Q: What chemical problem does this site pose for a binder?

A: The target, a ketosteroid isomerase-related protein from Actinomycetes, sets charged helical surfaces beside hydrophobic patches and exposed backbone. Our binder, a nanobody, has to cover the greasy parts while finding partners for the polar groups it buries. Every structure and binding outcome here comes from computation rather than measurement.

Q: The target sequence is: MTERDHGVAGPREIVERLRRGLLGEAGAVEFTEDAVYETPFALPGMARRFTGRAAIQRHLADRAAEGMRAALDIREAVATIYDTTDPEVVAFEFDLSGVRSENAAALAGTPFRFTSSIGVLRARDGQIAHWRDFPNFLGGAEAAGALPRLAALLGGQTMP

The starting nanobody is: QVQLVESGGGLVQPGGSLRLSCAASGISISSALAGWYRQAPGKQRELVARSLGDDPTEYADSVKGRFTISRDNDKSTVYLQMNSLKPEDTAVYYCNINKINYFDVETIDSWGQGTQVTVSS

The two are predicted to dock like this:
Amino acid sequence: MTERDHGVAGPREIVERLRRGLLGEAGAVEFTEDAVYETPFALPGMARRFTGRAAIQRHLADRAAEGMRAALDIREAVATIYDTTDPEVVAFEFDLSGVRSENAAALAGTPFRFTSSIGVLRARDGQIAHWRDFPNFLGGAEAAGALPRLAALLGGQTMP
Amino acid sequence: QVQLVESGGGLVQPGGSLRLSCAASGISISSALAGWYRQAPGKQRELVARSLGDDPTEYADSVKGRFTISRDNDKSTVYLQMNSLKPEDTAVYYCNINKINYFDVETIDSWGQGTQVTVSS
Repeated sequence: MTERDHGVAGPREIVERLRRGLLGEAGAVEFTEDAVYETPFALPGMARRFTGRAAIQRHLADRAAEGMRAALDIREAVATIYDTTDPEVVAFEFDLSGVRSENAAALAGTPFRFTSSIGVLRARDGQIAHWRDFPNFLGGAEAAGALPRLAALLGGQTMP
Repeated sequence: QVQLVESGGGLVQPGGSLRLSCAASGISISSALAGWYRQAPGKQRELVARSLGDDPTEYADSVKGRFTISRDNDKSTVYLQMNSLKPEDTAVYYCNINKINYFDVETIDSWGQGTQVTVSS
């Protein structure tokens, strides 16, 4: 009988809401006022941390450019969720699959599948309190046919 | 079309203060690497300060403790507060916004026209 607060979404339900958001469903995922969002494997020039609901929401909205889905028509998102010894915390993986769009050039119309990210998420009061997000940048670039461009971009980066 | 406009430069005595502003249009700076660079006559452009999300801010050793970078994402504006100014701080100061979207493999690297800071004894 280990239930989280009655009527308050736990971390598994919050991950399920994130999963549905990847498919374009209403993404009513909320952050706590003092939430922390991190990307510890950030590539050069990416921020690794944002603190506070407003900053996180602004960052995620800024990052959700339509081009992110330009080459990939995501048709299925599968969440694999792992409980931890802390009932507020889960780890999870997202696997995405679908069909490449006309923006994938020679690959258009072909199927794709990849693990898009791993995450560790703490819930509090039905909201995200802490999210460590580990996107699969190489897998995503490969799926979109963008590996040569990513290689060129990374090869051209230096510390300013 | 991305445009960056610096302002706030000028002539100041040693020990004085200035606040530089960089107003960005045509781009959201929330996810961007925002920085201030400076170039004195006959020298290479050098990093002064840069900010990226809540990552630790990077400062050139010569300005640590005297200069502070900040931003107002709602106004798409980056600031450089310069205190305890010295003659060696004399340079043209440039704003840079570098925004990389690794999900789309796209990048923007924009520079302002510069604003002159002169510290004379």

How do they meet?

A: Numbering runs sequentially along each chain, with no antibody scheme. The binder's CDR1 lies against the target helix bearing Arg58, His59 and Asp62. CDR2 follows target residues Gly45 to Thr51, and CDR3 reaches target Phe137, Arg149, Leu150 and Leu153. This design is our first parent sequence.

Q: How does the V105L mutant fare against the parent sequence?

A: Far better, by prediction. In CDR3, Val105 packs against target Arg149 and Leu150 and hydrogen-bonds to Arg149 through its backbone. Leucine loses that bond but keeps the packing and extends it to target Leu43 and Leu153. The longer side chain probably fills this hydrophobic patch more completely. V105L is carried forward.

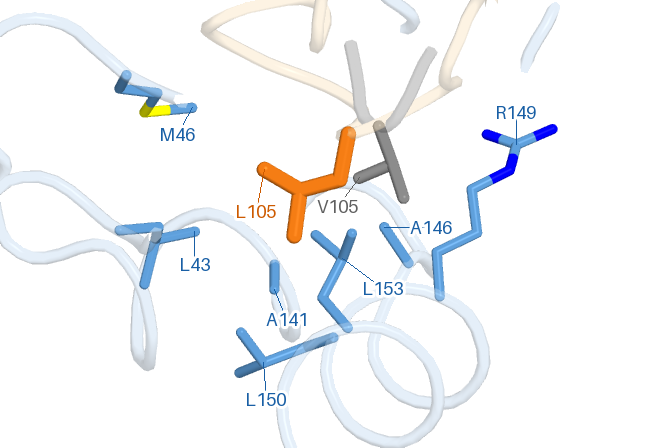
V105L near target Leu43, Arg149, Leu150 and Leu153, with the old side chain gray, the new one orange and target residues blue. Each close-up shows one of several predicted models, with close polar atoms joined by dashes; the text goes by what most predictions agree on, which may be fewer bonds.

Q: If the parent sequence acquires D54Y/N98I, which way would binding move?

A: Sharply downward, the prediction says. Asp54 in CDR2 pairs backbone to backbone with target Arg49 and hydrogen-bonds to target Thr51. Tyrosine gives up those bonds and merely rests on target Phe50 and Ala55. In CDR3, Ile98 finds target Met159, where asparagine had no steady partner. The lost hydrogen bonds are the likelier cause, though the edits are not separated.

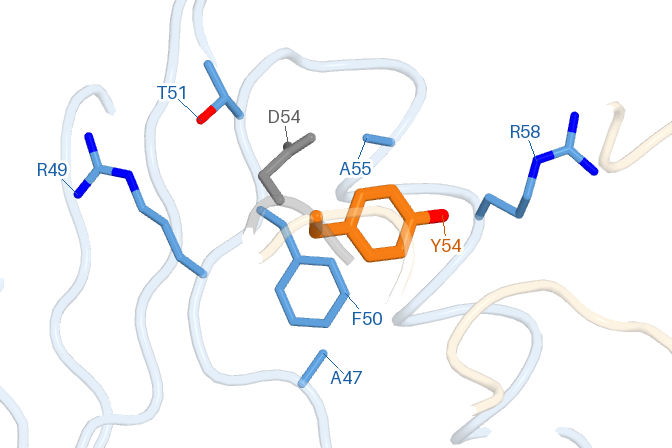
D54Y beside target Arg49, Phe50, Thr51 and Ala55.

Q: Is I100G/D104E better, worse or a tie?

A: Predicted far worse. In the parent's CDR3, Ile100 lies against target Gly45, Met46 and Leu153, and the backbone of Asp104 bonds to target Arg149. The mutant cannot be placed reliably, so its contacts are unknown. Glycine removes a hydrophobic side chain and may loosen the loop, but the longer acid could also be responsible.

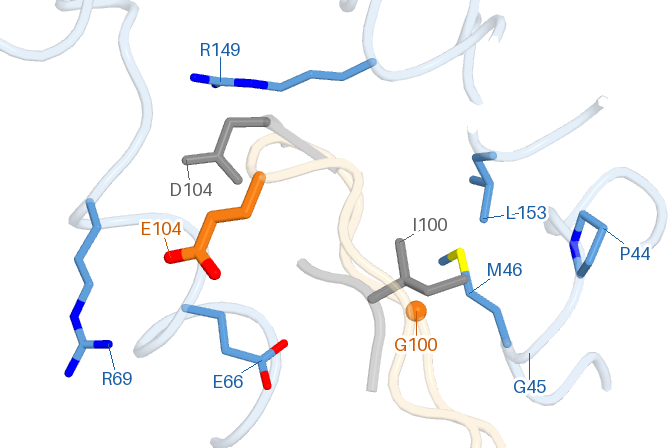
I100G/D104E with target Gly45, Met46, Arg149 and Leu153.

Q: A colleague thinks S31R/G53Y binds more poorly than the parent sequence. Is that so?

A: Yes, much more poorly in the model. Ser31 in CDR1 hydrogen-bonds to target His59 and Asp62, whereas arginine forms salt bridges with target Asp62 and Glu66. Gly53 in CDR2 only grazes the target, while tyrosine leans on target Phe50. Those sound like gains, but binder Asp54 loses its backbone pairing with target Arg49, suggesting that the added bulk displaces CDR2.

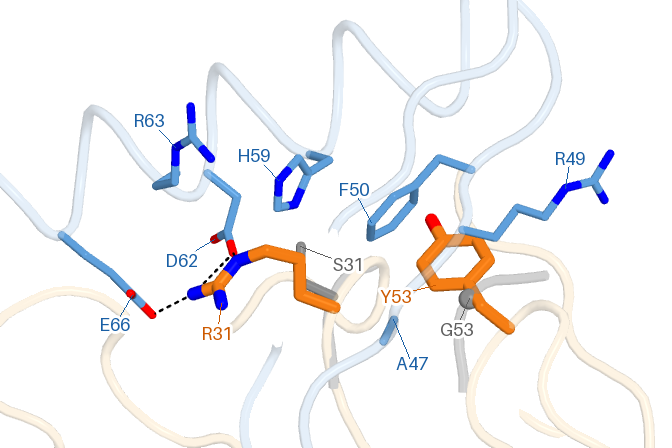
S31R/G53Y near target Phe50, His59, Asp62 and Glu66.

Q: Is S31N/L52H predicted to be the better binder?

A: No, it is predicted worse. Asn31 still hydrogen-bonds to target His59 but only touches Asp62, which serine bonded. In CDR2, Leu52 covers target Gly45, Met46 and Ala47, and the more polar histidine lets go of Gly45. Either loss could matter.

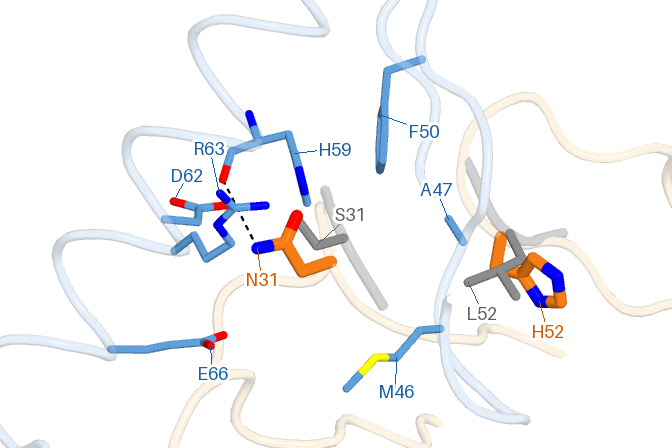
S31N/L52H near target Met46, Ala47, His59 and Asp62.

Q: How does G53H/F103I compare with the parent sequence?

A: It is predicted to fare far worse. His53 meets target Phe50, and, as with Tyr53, the pairing of binder Asp54 with target Arg49 disappears. That repetition suggests that a ring fits poorly here. Meanwhile, Phe103 in CDR3 spans target Arg63, Glu66, Gly67 and Ala70, and isoleucine retains only Ala70, so both edits are suspect.

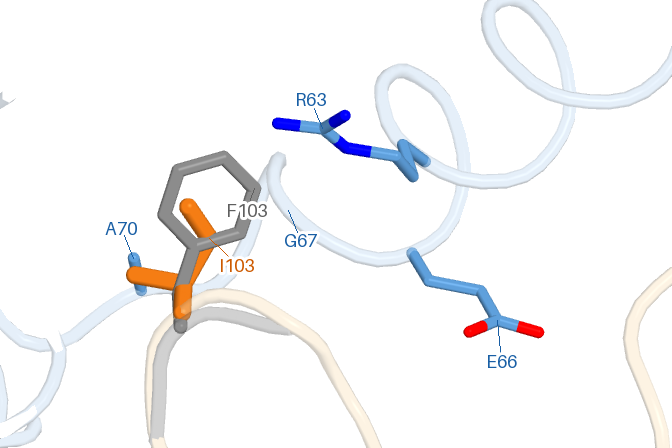
F103I beside target Arg63, Glu66, Gly67 and Ala70.

Q: Suppose the parent sequence takes on D54N/K99N. Where does binding go?

A: Down, by prediction. Asn54 preserves the bonds to the backbone of target Arg49 and Thr51, but loses the bond to the Thr51 side chain and the contact with target Phe50. In CDR3, Lys99 forms a salt bridge with target Asp62, whereas the shorter, neutral asparagine just brushes target Glu66. Either charge may be useful.

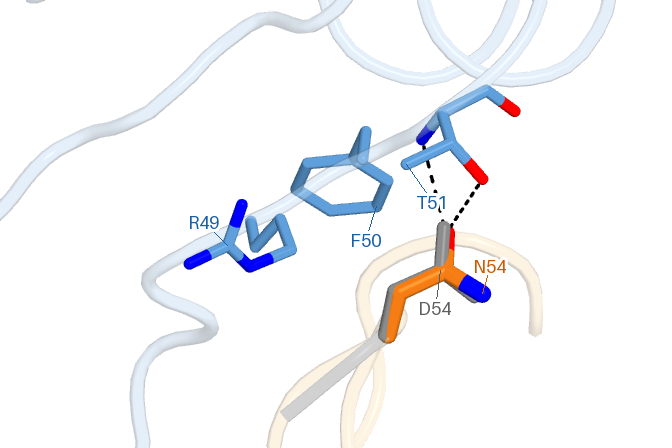
D54N beside target Arg49, Phe50 and Thr51.

Q: Which label suits F103Y: better, worse or tie?

A: A predicted tie. Tyrosine keeps the ring against target Glu66, Gly67 and Ala70, though it leaves Arg63. Its hydroxyl finds no new partner, and the parent keeps phenylalanine.

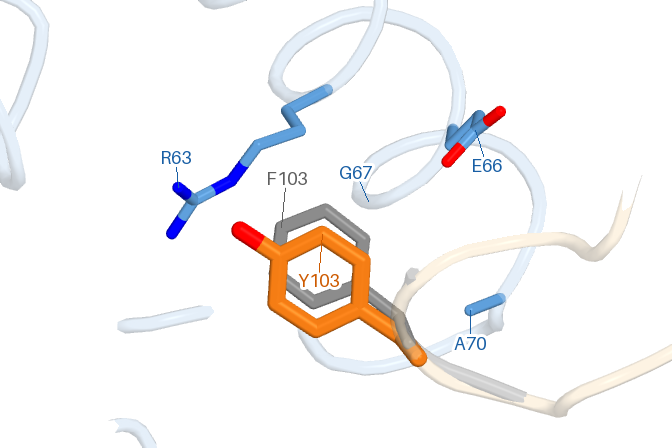
F103Y beside target Arg63, Glu66, Gly67 and Ala70.

Q: Would my colleague be correct to expect poorer binding from I100W/D104Q?

A: Yes, predicted binding is far poorer, and again there is no dependable pose. Tryptophan may be too bulky for the place Ile100 occupies by target Met46 and Leu153. Glutamine removes the charge of Asp104, whose backbone bonded to target Arg149. These positions have changed only together, so their effects cannot be told apart.

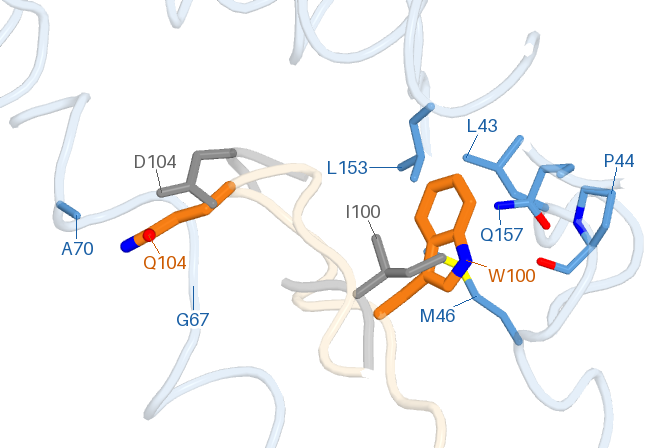
I100W/D104Q with target Leu43, Met46, Ala70 and Leu153.

Q: Does S30I/L33F come out as the better binder?

A: No, it is predicted comparable. In CDR1, Ser30 touches only target Arg58, while isoleucine also reaches target Phe50, Ala55, His59 and Asp62. Phe33 trades leucine's contact with target Met159 for one with Gly45. The wider packing brings no net gain, and neither edit is kept.

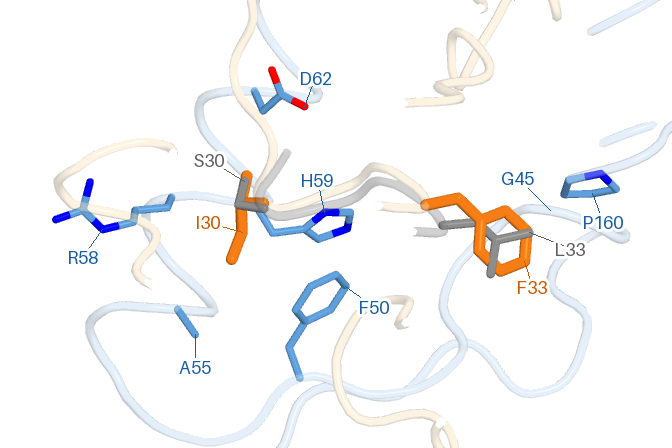
S30I/L33F near target Gly45, Phe50, Arg58, His59 and Asp62.

Q: How does the N98H/N101R mutant fare?

A: About equally, by prediction. His98, like asparagine, has no lasting partner. In CDR3, Asn101 touches target Glu66, and arginine extends to target Arg69 and Ala70, bonding to the Arg69 backbone. It also brings like charges together, which may offset the added contact. The parent sequence stands.

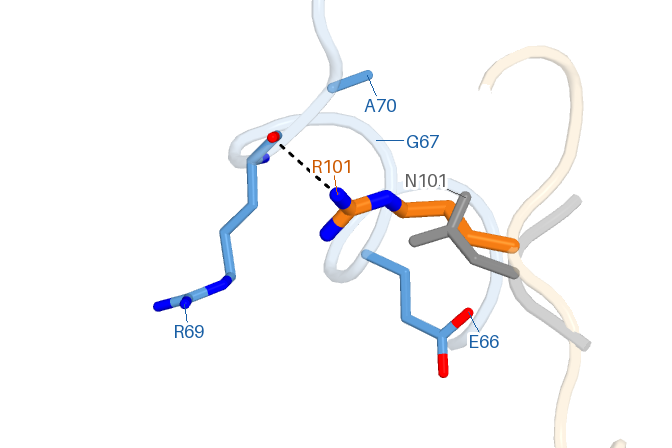
N101R beside target Glu66, Arg69 and Ala70.

Q: Which direction would D55N/I100L move binding?

A: Downward, in the model. Asp55 in CDR2 packs against target Ala47 and Arg48 and bonds to the backbone of Arg48 and Arg49. Asparagine keeps only the Arg48 bond, perhaps because an amide accepts hydrogen bonds less well than a carboxylate. Leu100 holds target Met46 and Leu153 but loses Gly45. Both conservative edits shed contacts.

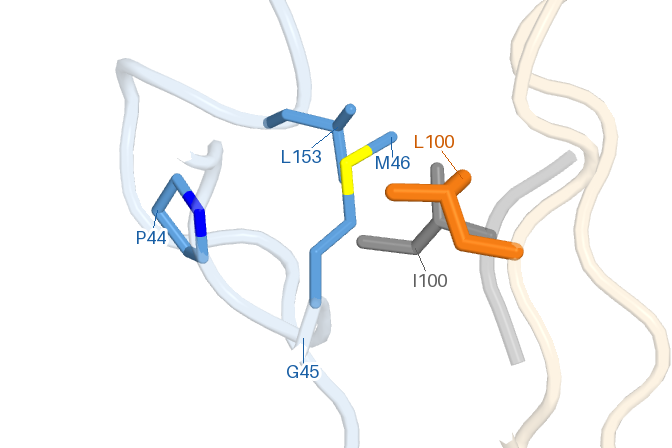
I100L beside target Gly45, Met46 and Leu153.

Q: Better, worse or tie for S30I/N101R?

A: Predicted better. Ile30 spreads from target Arg58 onto Phe50, His59 and Asp62. Arg101 lies along target Glu66, Arg69 and Ala70, this time forming a salt bridge with Glu66 that asparagine cannot make. Binder Phe103 also shifts onto target Phe114, Pro135 and Phe137, a hydrophobic surface suited to its ring. Each edit previously tied with a different companion, so the credit belongs to the pair, and both join the parent sequence.

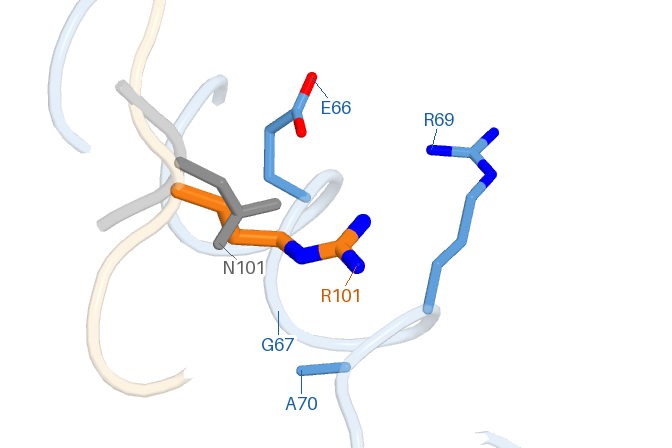
N101R beside target Glu66, Gly67, Arg69 and Ala70.

Q: Is it true that I30L/R101A binds more poorly than this parent sequence?

A: Yes, as predicted. Leu30 keeps most of isoleucine's contacts but misses target Asp62, and binder Ser31 loses its bond to that residue. Ala101 still touches target Glu66, without the salt bridge or the reach to Arg69 and Ala70. Binder Phe103 also leaves target Phe114 and Phe137, hinting that Arg101 helps position CDR3.

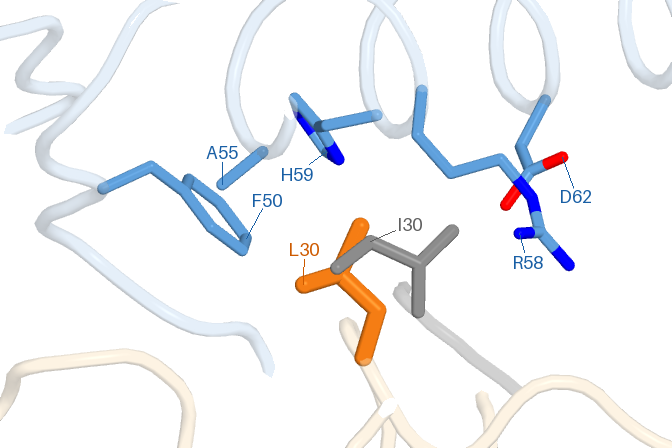
I30L beside target Phe50, Arg58, His59 and Asp62.

Q: Is F103Y predicted to improve on the present parent sequence?

A: No, it is again predicted comparable. The ring now sits among target Phe114, Pro135, Phe137 and Gly140, and tyrosine turns a contact with target Ser116 into a hydrogen bond to its backbone. That bond may only repay the cost of taking the hydroxyl out of water. Phenylalanine stays.

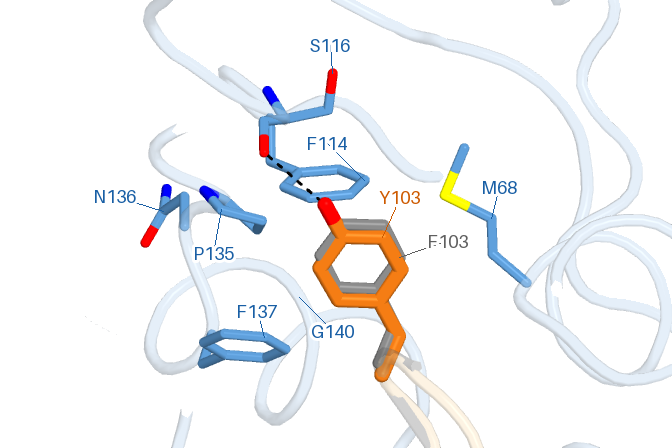
F103Y among target Phe114, Ser116, Pro135, Phe137 and Gly140.

Q: How does R50F/L52F measure up?

A: Far worse, by prediction. The binder's Arg50 in CDR2 scarcely reaches target Met159, and phenylalanine there holds no steady contact. Phe52 meets the same target residues as leucine, Gly45 to Ala47, so local contacts explain little. Farther away, binder Arg101 loses its salt bridge with target Glu66 and binder Ile30 leaves target Phe50, suggesting a shifted fit.

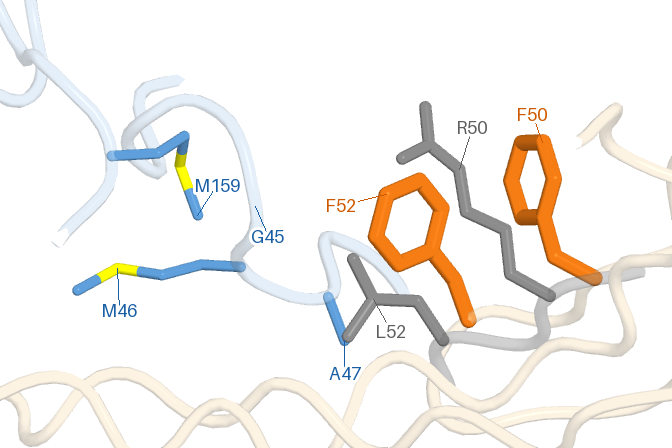
R50F/L52F near target Gly45, Met46, Ala47 and Met159.

Q: If the parent sequence acquires L52A/N98Y, which way does binding go?

A: Upward, according to the prediction. Ala52 withdraws from target Gly45 and Met46, keeping Ala47. Tyr98 packs against target Gly45, Met159 and Pro160, where asparagine had no steady contact. Binder Leu33 also gains target Gly45, and binder Asn96 gains Pro160. The smaller residue may make room for the ring, although neither edit is tested alone. Both are kept.

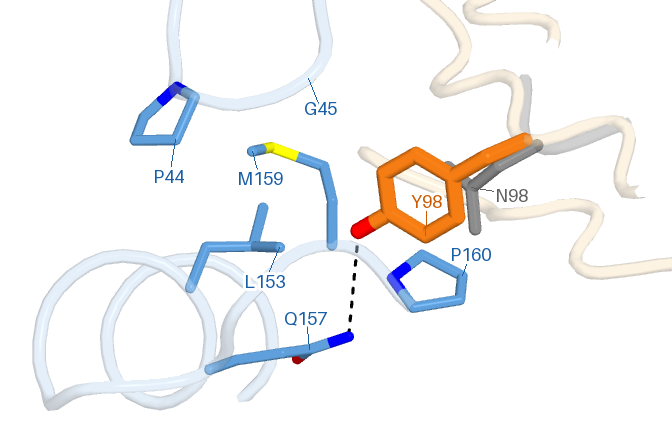
N98Y beside target Gly45, Met159 and Pro160.

Q: Which design is best overall?

A: The one carrying S30I/L52A/N98Y/N101R/V105L. It has a confidently modelled interface and is predicted to bind far better than the starting nanobody.

Its sequence is: QVQLVESGGGLVQPGGSLRLSCAASGISIISALAGWYRQAPGKQRELVARSAGDDPTEYADSVKGRFTISRDNDKSTVYLQMNSLKPEDTAVYYCNIYKIRYFDLETIDSWGQGTQVTVSS

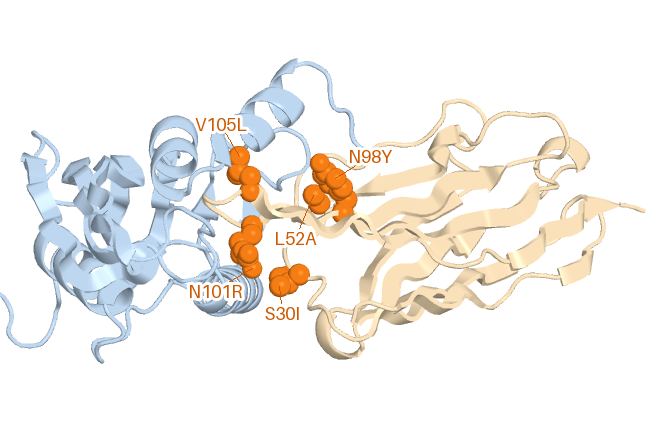
The final complex, with the target pale blue, the binder pale orange and side chains that differ from the start as orange spheres.

Q: What does this target want from a binder?

A: The predictions favor hydrophobic side chains matched to each patch. The clearest case is Leu105, against target Leu43, Leu150 and Leu153. They also favor Ile100 by target Met46, phenylalanine or tyrosine at 103 by target Phe114 and Phe137, and Tyr98 near target Met159 and Pro160, paired with a small Ala52.

Along the target's charged helix, they favor Ile30 for packing, Ser31 for hydrogen bonds to His59 and Asp62, and positive Lys99 and Arg101 facing Asp62 and Glu66. In CDR2, they favor Asp54 and Asp55, which bond to the target's backbone from Arg48 to Thr51.

They argue against rings at binder positions 52 to 54, neutralizing those aspartates or Lys99, and changing Ile100 and Asp104 together. These warnings come from paired edits, so the blame on any single residue remains an inference.